The target is a HigA2-like helix-turn-helix domain-containing protein from Cyanophyceae.

Target sequence: MTMTQGGDNVFEDLGFGAEEAADLKARADLMIKLRRYILNQGLTTEQAAALLGETQRQINNLMNGEIDLFSVEKLINMLVKTRM

Starting binder, a nanobody numbered sequentially along its chain: QVQLVESGGGLVQPGGSLRLSCAASGSTFSDYYRGWYRQAPGKQRELVAHIFDEGNILYADSVKGRFTISRDNAKNTVYLQMNSLKPEDTAVYYCNELRWRIKTRSRRTLEIYESWGQGTQVTVSS

Co-folded model of the target and the binder:
């Protein structure tokens, strides 16, 4: 399998194993997309929560970068809703 | 500090094509996300496209099917191929780079840092 250079995965400074690092990078990528969407659309926390099917607490967690509180699957589901 | 340099802008007729380039210095592309934003006179800067890796690309609805973002890691460069250009695409196009890190104190936190290029003008008119 040819991977995009591991440099796209900034978790190397933390010494994570390859599988965990790939998962964390996937979560980071999705969280960044969602954060940019919320900011570019000028959404309030309440508006973003309603749109993404999440609580306002979870939107705050997203905006604060609380990466451990999200799974890749959850983030994908949120991102799908921005395409509607 | 990363410096981003855009090129490839210009004047083109409706229906024409342009390819924008964004070259970075001071870091490798593999550590960062790149994207394109644009700003027309009197309007807010808006997202055009992001590329995180070949499987993670996002386009604004207004450009889907017409614009393609790609990257060349060896040249530390991101491209925006713009086809079927319309007068509405007239704007200054800015390259953007997002860096991020996971900081571990009490718990893991994603921190995001941004860099912007100087912009390149794209004008679509008869």
């Amino acid at each position: 399998m040819t991977m995009t250079q591991g440099g796209d995965n900034v978790f190397e400074d933390l010494g994570f194993g390859a599988e965990e690092a790939a998962d964390l990078k996937a979560r980071a990528d999705l969280m960044i997309k969602l954060r940019r969407y919320i900011l570019n659309q000028g959404l309030t926390t309440e508006q973003a929560a309603a749109l993404l099917g999440e609580t306002q607490r979870q939107i705050n967690n997203l905006m604060n970068g609380e990466i451990d509180l999200f799974s890749v699957e959850k983030l994908i589901n949120m991102l799908v809703k921005t395409r509607m | 500090q990363v410096q981003l340099v855009e090129s490839g802008g210009g004047l083109v007729q409706p229906g024409g094509s342009l390819r924008l380039s964004c070259a970075a210095s001071g870091s490798t592309f593999s550590d960062y996300y790149r994207g394109w934003y644009r700003q027309a006179p009197g309007k807010q800067r808006e997202l055009v496209a992001h590329i995180f890796d070949e499987g993670n690309i996002l386009y604004a609805d207004s450009v889907k099917g017409r614009f393609t973002i790609s990257r060349d890691n060896a040249k530390n460069t991101v491209y925006l191929q713009m086809n079927s250009l319309k007068p509405e695409d007239t704007a200054v196009y800015y390259c953007n780079e997002l860096r991020w890190r996971i900081k571990t104190r009490s718990r893991r936190t994603l921190e995001i840092y941004e860099s912007w290029g100087q912009g390149t003008q794209v004008t679509v008119s008869s």

Both the complexes described here and the verdicts on binding were computed from models, and none of them was measured.

Once R108P and T109V were made together in CDR3 of the starting design, the first incumbent, the interaction with the target was predicted to be undermined. The binder's Arg108 had formed salt bridges with the target's Glu20 and Asp68 and lain against Phe16 and Leu24, although the like-charged Arg27 was close by. Thr109 had only grazed Asn64, Gly65 and Glu66. The new side chains could not be placed reliably, so their contacts are unknown. Proline has no charge to offer the two acids, which may be part of the reason, but the pair does not show which mutation mattered. The incumbent stayed.

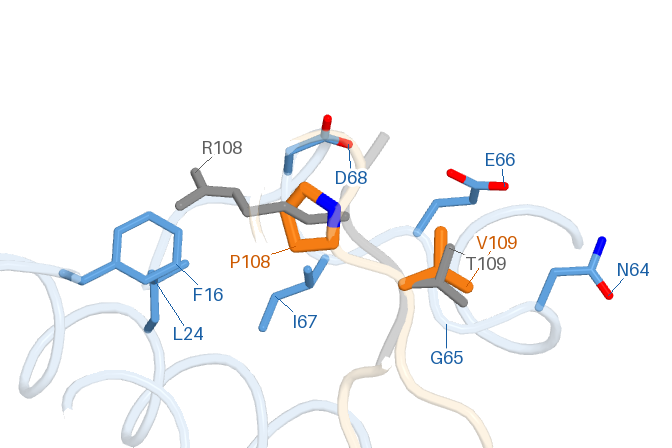
Close-up of R108P and T109V with target residues Phe16, Leu24, Asn64, Gly65, Glu66, Ile67 and Asp68; the old side chains are gray, the new ones orange and the target's residues blue. In every panel, a dashed line is a polar contact in that particular model; the text goes by what most predictions agree on, which may be fewer bonds.

The next candidate was a variant of the same starting design carrying Y33F in CDR1 and R107L in CDR3, and its predicted verdict was destabilizing for binding. Tyr33 had hydrogen-bonded to the target's Asp29 and rested against Asp29 and Ile32, while Arg107 had paired its charge with Glu66. No trustworthy position emerged for either replacement. Both mutations remove a polar group that had a partner, a plausible cause of the loss, but their shares cannot be separated. The starting design remained the incumbent.

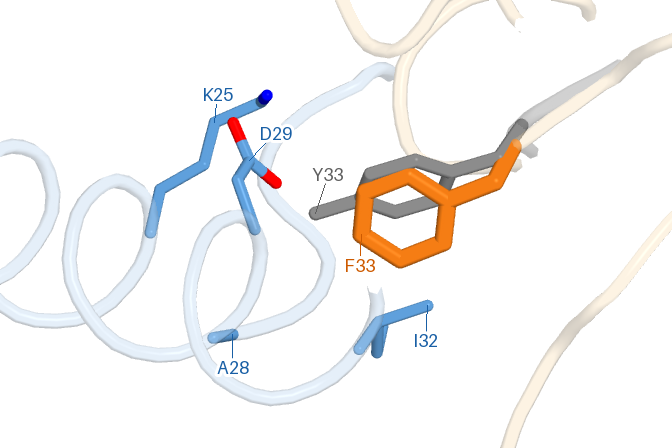
Close-up of Y33F, the variant laid onto the earlier design's pose, with target residues Lys25, Ala28, Asp29 and Ile32.

With T109V made alone in CDR3 of the incumbent, there was reason to expect weaker binding to the target. Thr109 had made only slight contact with the target's Asn64, Gly65 and Glu66, and the model left the position of Val109 uncertain. Valine is close to threonine in size but lacks its hydroxyl group. Contacts this light do not really explain the result. The mutation was not kept.

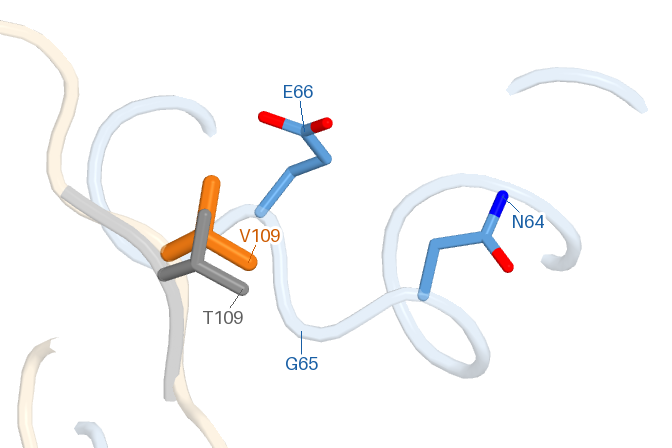
Close-up of T109V with target residues Asn64, Gly65 and Glu66.

Here R108P, the other half of the first pair, was made by itself in the incumbent, and it was predicted to lower binding. The arginine it replaced had bridged the target's Glu20 and Asp68 and covered part of Phe16 and Leu24. Where the proline would sit was not resolved. The likeliest reason is the loss of a positive charge facing two acids. The starting design was still the incumbent.

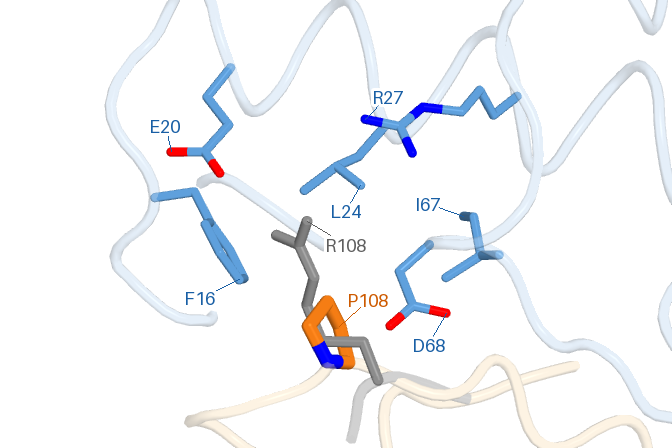
Close-up of R108P with target residues Phe16, Glu20, Leu24, Arg27, Ile67 and Asp68.

What was modeled next was I102L in CDR3 of the incumbent, and it appeared to impair binding to the target. Ile102 had nestled against the target's Phe11 and Ile67, a greasy side chain on greasy neighbors. Leucine is just as greasy and of the same size, but it branches at a different point, so shape may have counted here. The new side chain had no dependable placement to test that idea, and the incumbent was retained.

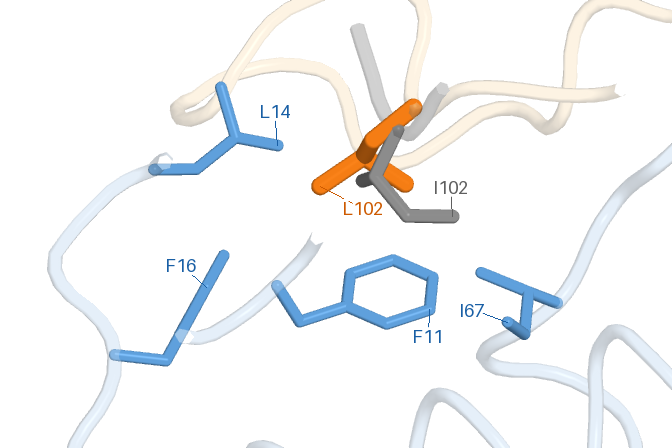
Close-up of I102L with target residues Phe11, Leu14, Phe16 and Ile67.

Once N56Y was made in CDR2 of the incumbent, the interaction with the target was predicted to be greatly strengthened. Asn56 had offered a hydrogen bond to the target's Lys33; Tyr56 instead lay against Lys33 and Leu79. The whole pose shifted as well. The binder's Phe52 and Leu58 came to rest on Arg36, and its Asp53 formed a salt bridge with Lys33. A large aromatic ring can cover more surface than asparagine, which probably helped, though the shift brought contacts of its own. This candidate became the new incumbent, with Tyr56 carried forward.

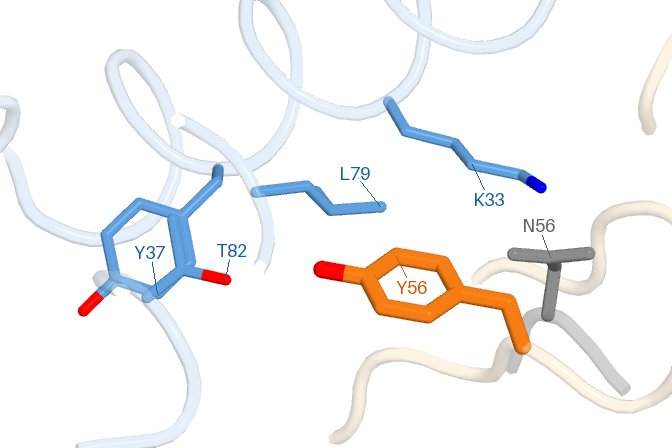
Close-up of N56Y, the old binder laid onto the new pose, with target residues Lys33, Tyr37, Leu79 and Thr82.

Another variant, this time of the Tyr56 design, carried W100V and R108P in CDR3, and its predicted verdict was strongly destabilizing for binding. In the incumbent, Trp100 covered the target's Lys25, Ala28 and Ile32. Arg108 bridged Glu20 and Asp68, touched Leu24 and also hydrogen-bonded to Asp68 through its backbone. Neither new side chain was placed with confidence. The pair gives up both a broad aromatic surface and a positive charge, and either loss could weigh heavily. The Tyr56 design stayed the incumbent.

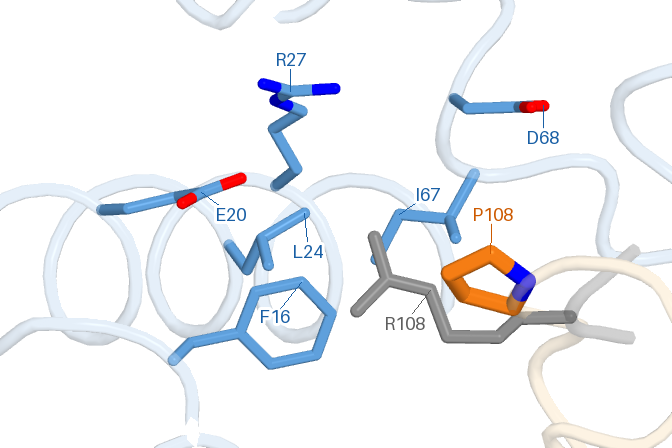
Close-up of R108P with target residues Phe16, Glu20, Leu24, Arg27, Ile67 and Asp68.

When R108P and T109V were combined again, now in the Tyr56 incumbent, there was reason to expect weaker binding to the target. This time the new contacts could be read. Pro108 sat against the target's Ile67 and Asp68, without the salt bridges to Glu20 and Asp68, and Val109 made only glancing contact around Gly65. Elsewhere the binder's Arg105 gained a hydrogen bond to the backbone of Gly15 and contact with Phe16, and Ile112 reached Arg35. Those gains apparently did not make up for the missing charge pairs. The incumbent was unchanged.

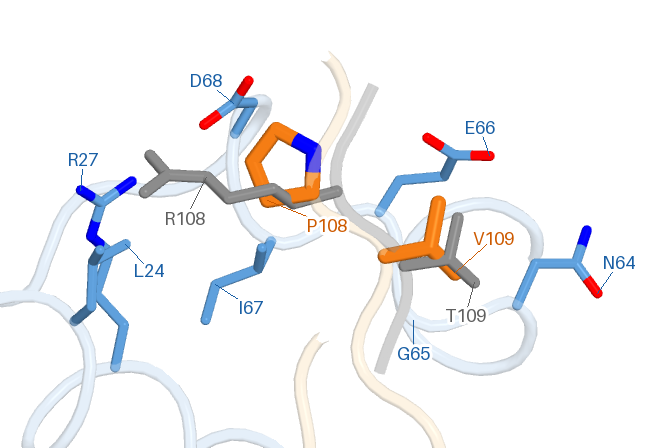
Close-up of R108P and T109V with target residues Leu24, Arg27, Asn64, Gly65, Glu66, Ile67 and Asp68.

Here W100V and T109V were made together in CDR3 of the incumbent, and they were predicted to lower binding by a wide margin. Val100 kept only the target's Ile32, where Trp100 had also covered Lys25 and Ala28. Val109 still touched Gly65, as the threonine had, and the binder's Ile112 gained contact with Arg35. The smaller side chain at position 100 is the more visible loss, but the pair alone does not prove it decisive. Neither mutation was kept.

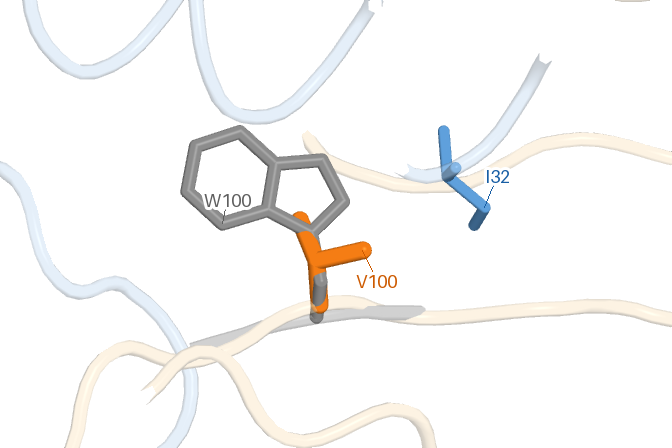
Close-up of W100V, the old binder laid onto the new pose, with target residue Ile32.

What was modeled next was T109S with L110V, neighbors in CDR3 of the incumbent, and the pair appeared to impair binding to the target severely. Thr109 had touched the target's Gly65. Leu110 had filled space beside Ala28, Met31 and Gly65, and its backbone had hydrogen-bonded to the backbone of Gly65. The model settled on no clear position for either replacement. Both are slightly smaller than the originals, so poorer filling is possible, but the blame cannot be divided. The incumbent held.

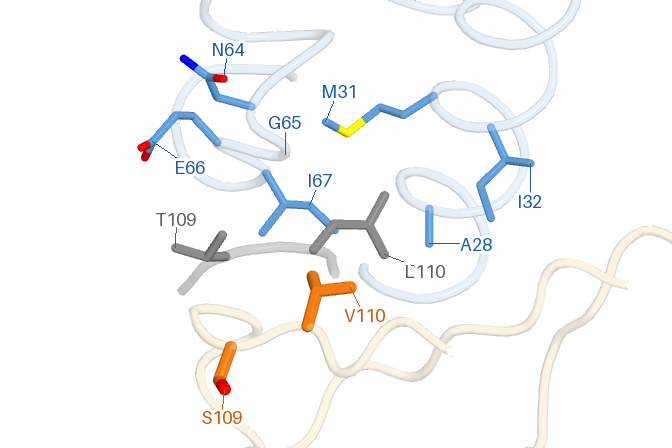
Close-up of L110V and T109S, the variant laid onto the earlier design's pose, with target residues Ala28, Met31, Ile32, Asn64, Gly65, Glu66 and Ile67.

Once R108P was made alone in the Tyr56 incumbent, the interaction with the target was predicted to be badly undermined. Pro108 rested on the target's Ile67 and Asp68, but the salt bridges to Glu20 and Asp68 were gone. The binder's Trp100 also lost Lys25, and its Ile102 lost Ile67, while Ile112 gained Arg35. An uncharged side chain facing two acids is again the simplest explanation. Why the loss looked larger than when T109V came along is not clear from the contacts. The incumbent stayed in place.

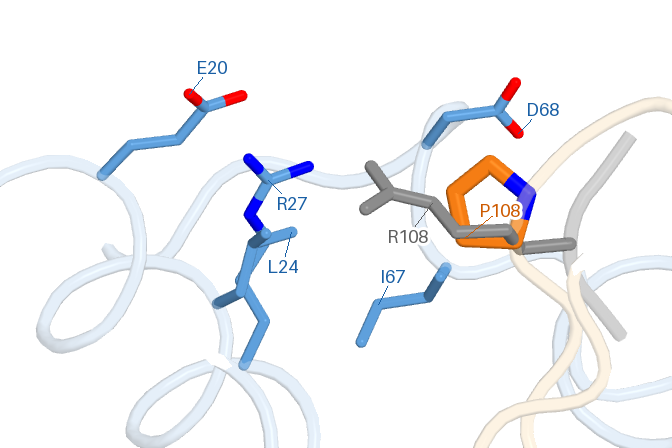
Close-up of R108P with target residues Glu20, Leu24, Arg27, Ile67 and Asp68.

The following variant of the incumbent carried Y56G in CDR2 and W100V in CDR3, and its predicted verdict was strongly destabilizing for binding. Gly56 had little more than a brush with the target's Lys33, and Val100 made similarly thin contact with Val10 and Ile32. The pose moved: the binder's Asp53 exchanged its salt bridge with Lys33 for one with Lys25, Asn96 hydrogen-bonded to Arg36, and Phe52 left Arg36. Two aromatic side chains had given way to much smaller ones, which probably cost buried surface, though not in known shares. Tyr56 and Trp100 were both retained.

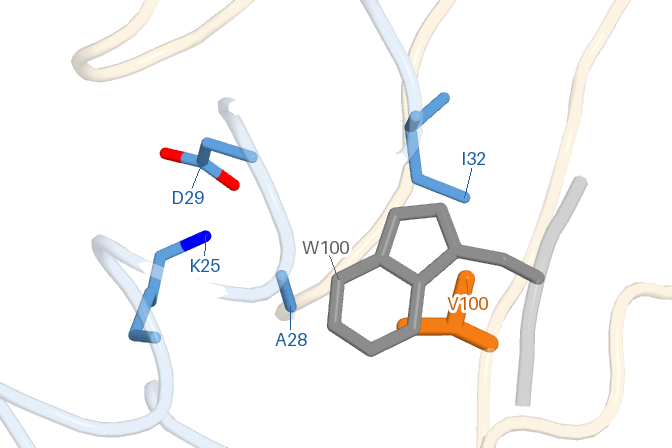
Close-up of W100V with target residues Lys25, Ala28, Asp29 and Ile32.

With I112D made alone near the end of CDR3 in the incumbent, there was reason to expect much weaker binding to the target. Ile112 had lain against the target's Ile32. The mutation exchanged a greasy side chain for a negatively charged one, but Asp112 was not placed reliably, so the contacts do not show whether its charge found a partner. The cause stays open, and the incumbent kept its isoleucine.

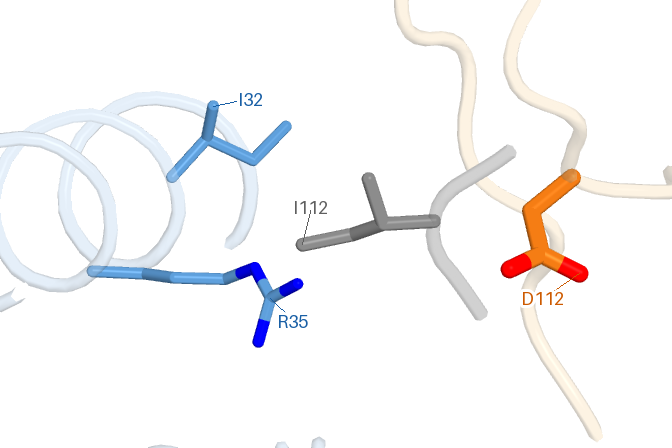
Close-up of I112D, the variant laid onto the earlier design's pose, with target residues Ile32 and Arg35.

Here W100V was made by itself in the incumbent, and it was predicted to lower binding greatly. Val100 held on to the target's Ile32 but not to Lys25 or Ala28. The binder gained contacts from Tyr56 to Arg83, Ile102 to Leu24 and Ile112 to Arg35, while the backbone of Arg108 lost its hydrogen bond to Asp68. Valine is probably too small to cover what tryptophan covered. Tested alone, the mutation was enough to cause a large predicted loss, and Trp100 stayed.

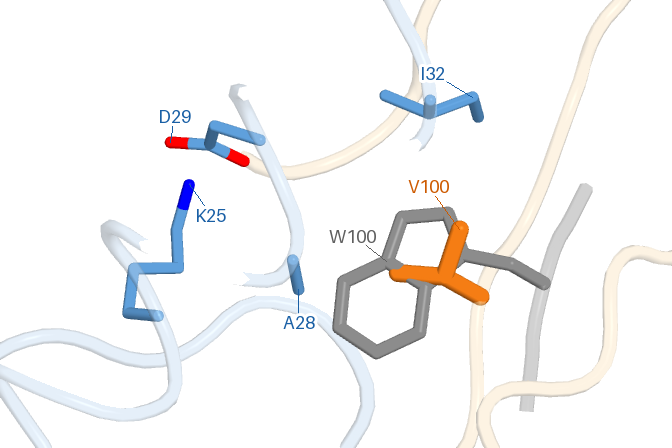
Close-up of W100V with target residues Lys25, Ala28, Asp29 and Ile32.

What was modeled next was S106G with I112D, both in CDR3 of the incumbent, and the pair appeared to enhance binding to the target. Position 106 had no steady contact with the target before or after. Asp112 still touched the target's Ile32 and formed salt bridges with Arg35 and Arg36. The binder's Leu98 and Leu110 also reached Ile32, and the backbone of Leu110 hydrogen-bonded to Arg35. In exchange, Tyr37 lost its hydrogen bond to Arg36, Phe52 its contact with Ile32, and the backbone of Arg108 its bond to Asp68. Opposite charges suit each other here, yet I112D alone had fared far worse, so the credit belongs to the pair. Both mutations were carried forward in a new incumbent.

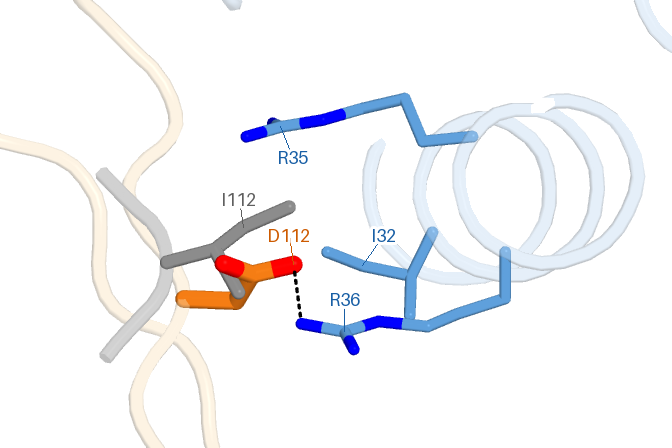
Close-up of I112D with target residues Ile32, Arg35 and Arg36.

Once F52E was made in CDR2 of this newest incumbent, the interaction with the target was predicted to be severely undermined. Phe52 had lain across the target's Lys33 and Arg36; Glu52 formed a salt bridge with Lys33 instead. The pose shifted, and the binder's Asp53 lost its own salt bridge with Lys33, Tyr56 its contact with Lys33, and Leu47 its contact with Asn40. The new charge pair seems to have replaced an existing one rather than added to it, at the cost of an aromatic surface. Phe52 was kept.

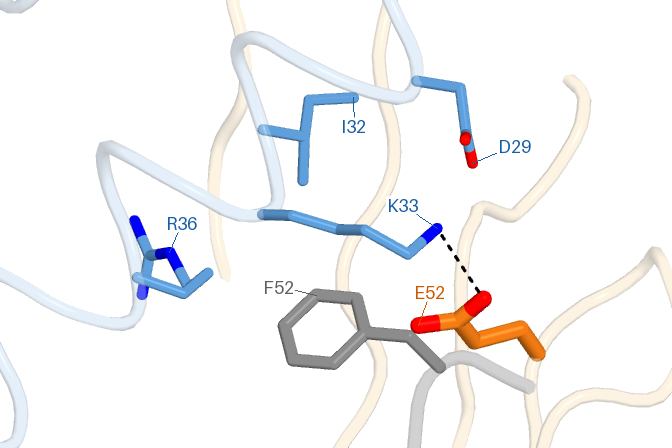
Close-up of F52E with target residues Asp29, Ile32, Lys33 and Arg36.

The overall best was therefore the candidate that joined S106G and I112D to N56Y, with binding predicted to be far stronger than that of the starting design.

Final binder: QVQLVESGGGLVQPGGSLRLSCAASGSTFSDYYRGWYRQAPGKQRELVAHIFDEGYILYADSVKGRFTISRDNAKNTVYLQMNSLKPEDTAVYYCNELRWRIKTRGRRTLEDYESWGQGTQVTVSS

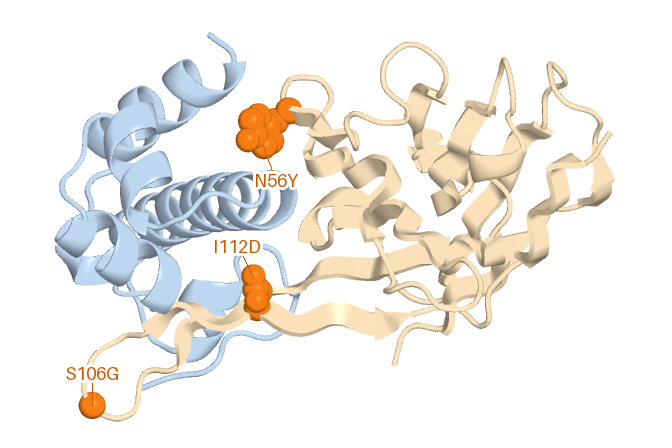
The whole final complex, with the target in pale blue, the binder in pale orange and the side chains that differ from the start as orange spheres.

What this target wants, as far as the predictions favor anything, is a binder that joins broad aromatic contacts with well-matched charges. Position 100 calls for a large aromatic side chain: tryptophan covers Phe11, Lys25, Ala28 and Ile32, and valine was predicted to be far worse alone and in every pair. Position 56 favors tyrosine over asparagine, lying against Lys33, Leu79 and Arg83; glycine was tried only together with W100V. At position 52, phenylalanine over Lys33 and Arg36 was favored over glutamate, leaving Lys33 to Asp53.

Position 108 needs a positive charge for Glu20 and Asp68, even with Arg27 nearby, and proline was unfavorable every time. Arg107 offers a similar match to Glu66, and Tyr33 a hydrogen bond to Asp29, but these two were tested only together. At position 112, aspartate suits Arg35 and Arg36 when glycine is at 106; without that glycine it was predicted to be harmful, and S106G was never tried alone.

Position 102 favors isoleucine over leucine beside Phe11, Leu24 and Ile67. Threonine at 109 was favored over valine for reasons the contacts leave unclear, and Leu110 is best left alone, though its one test also changed position 109. The things to avoid are shrinking the aromatic side chains, removing charges that face an opposite charge, and adding a new charge where its partner is already taken.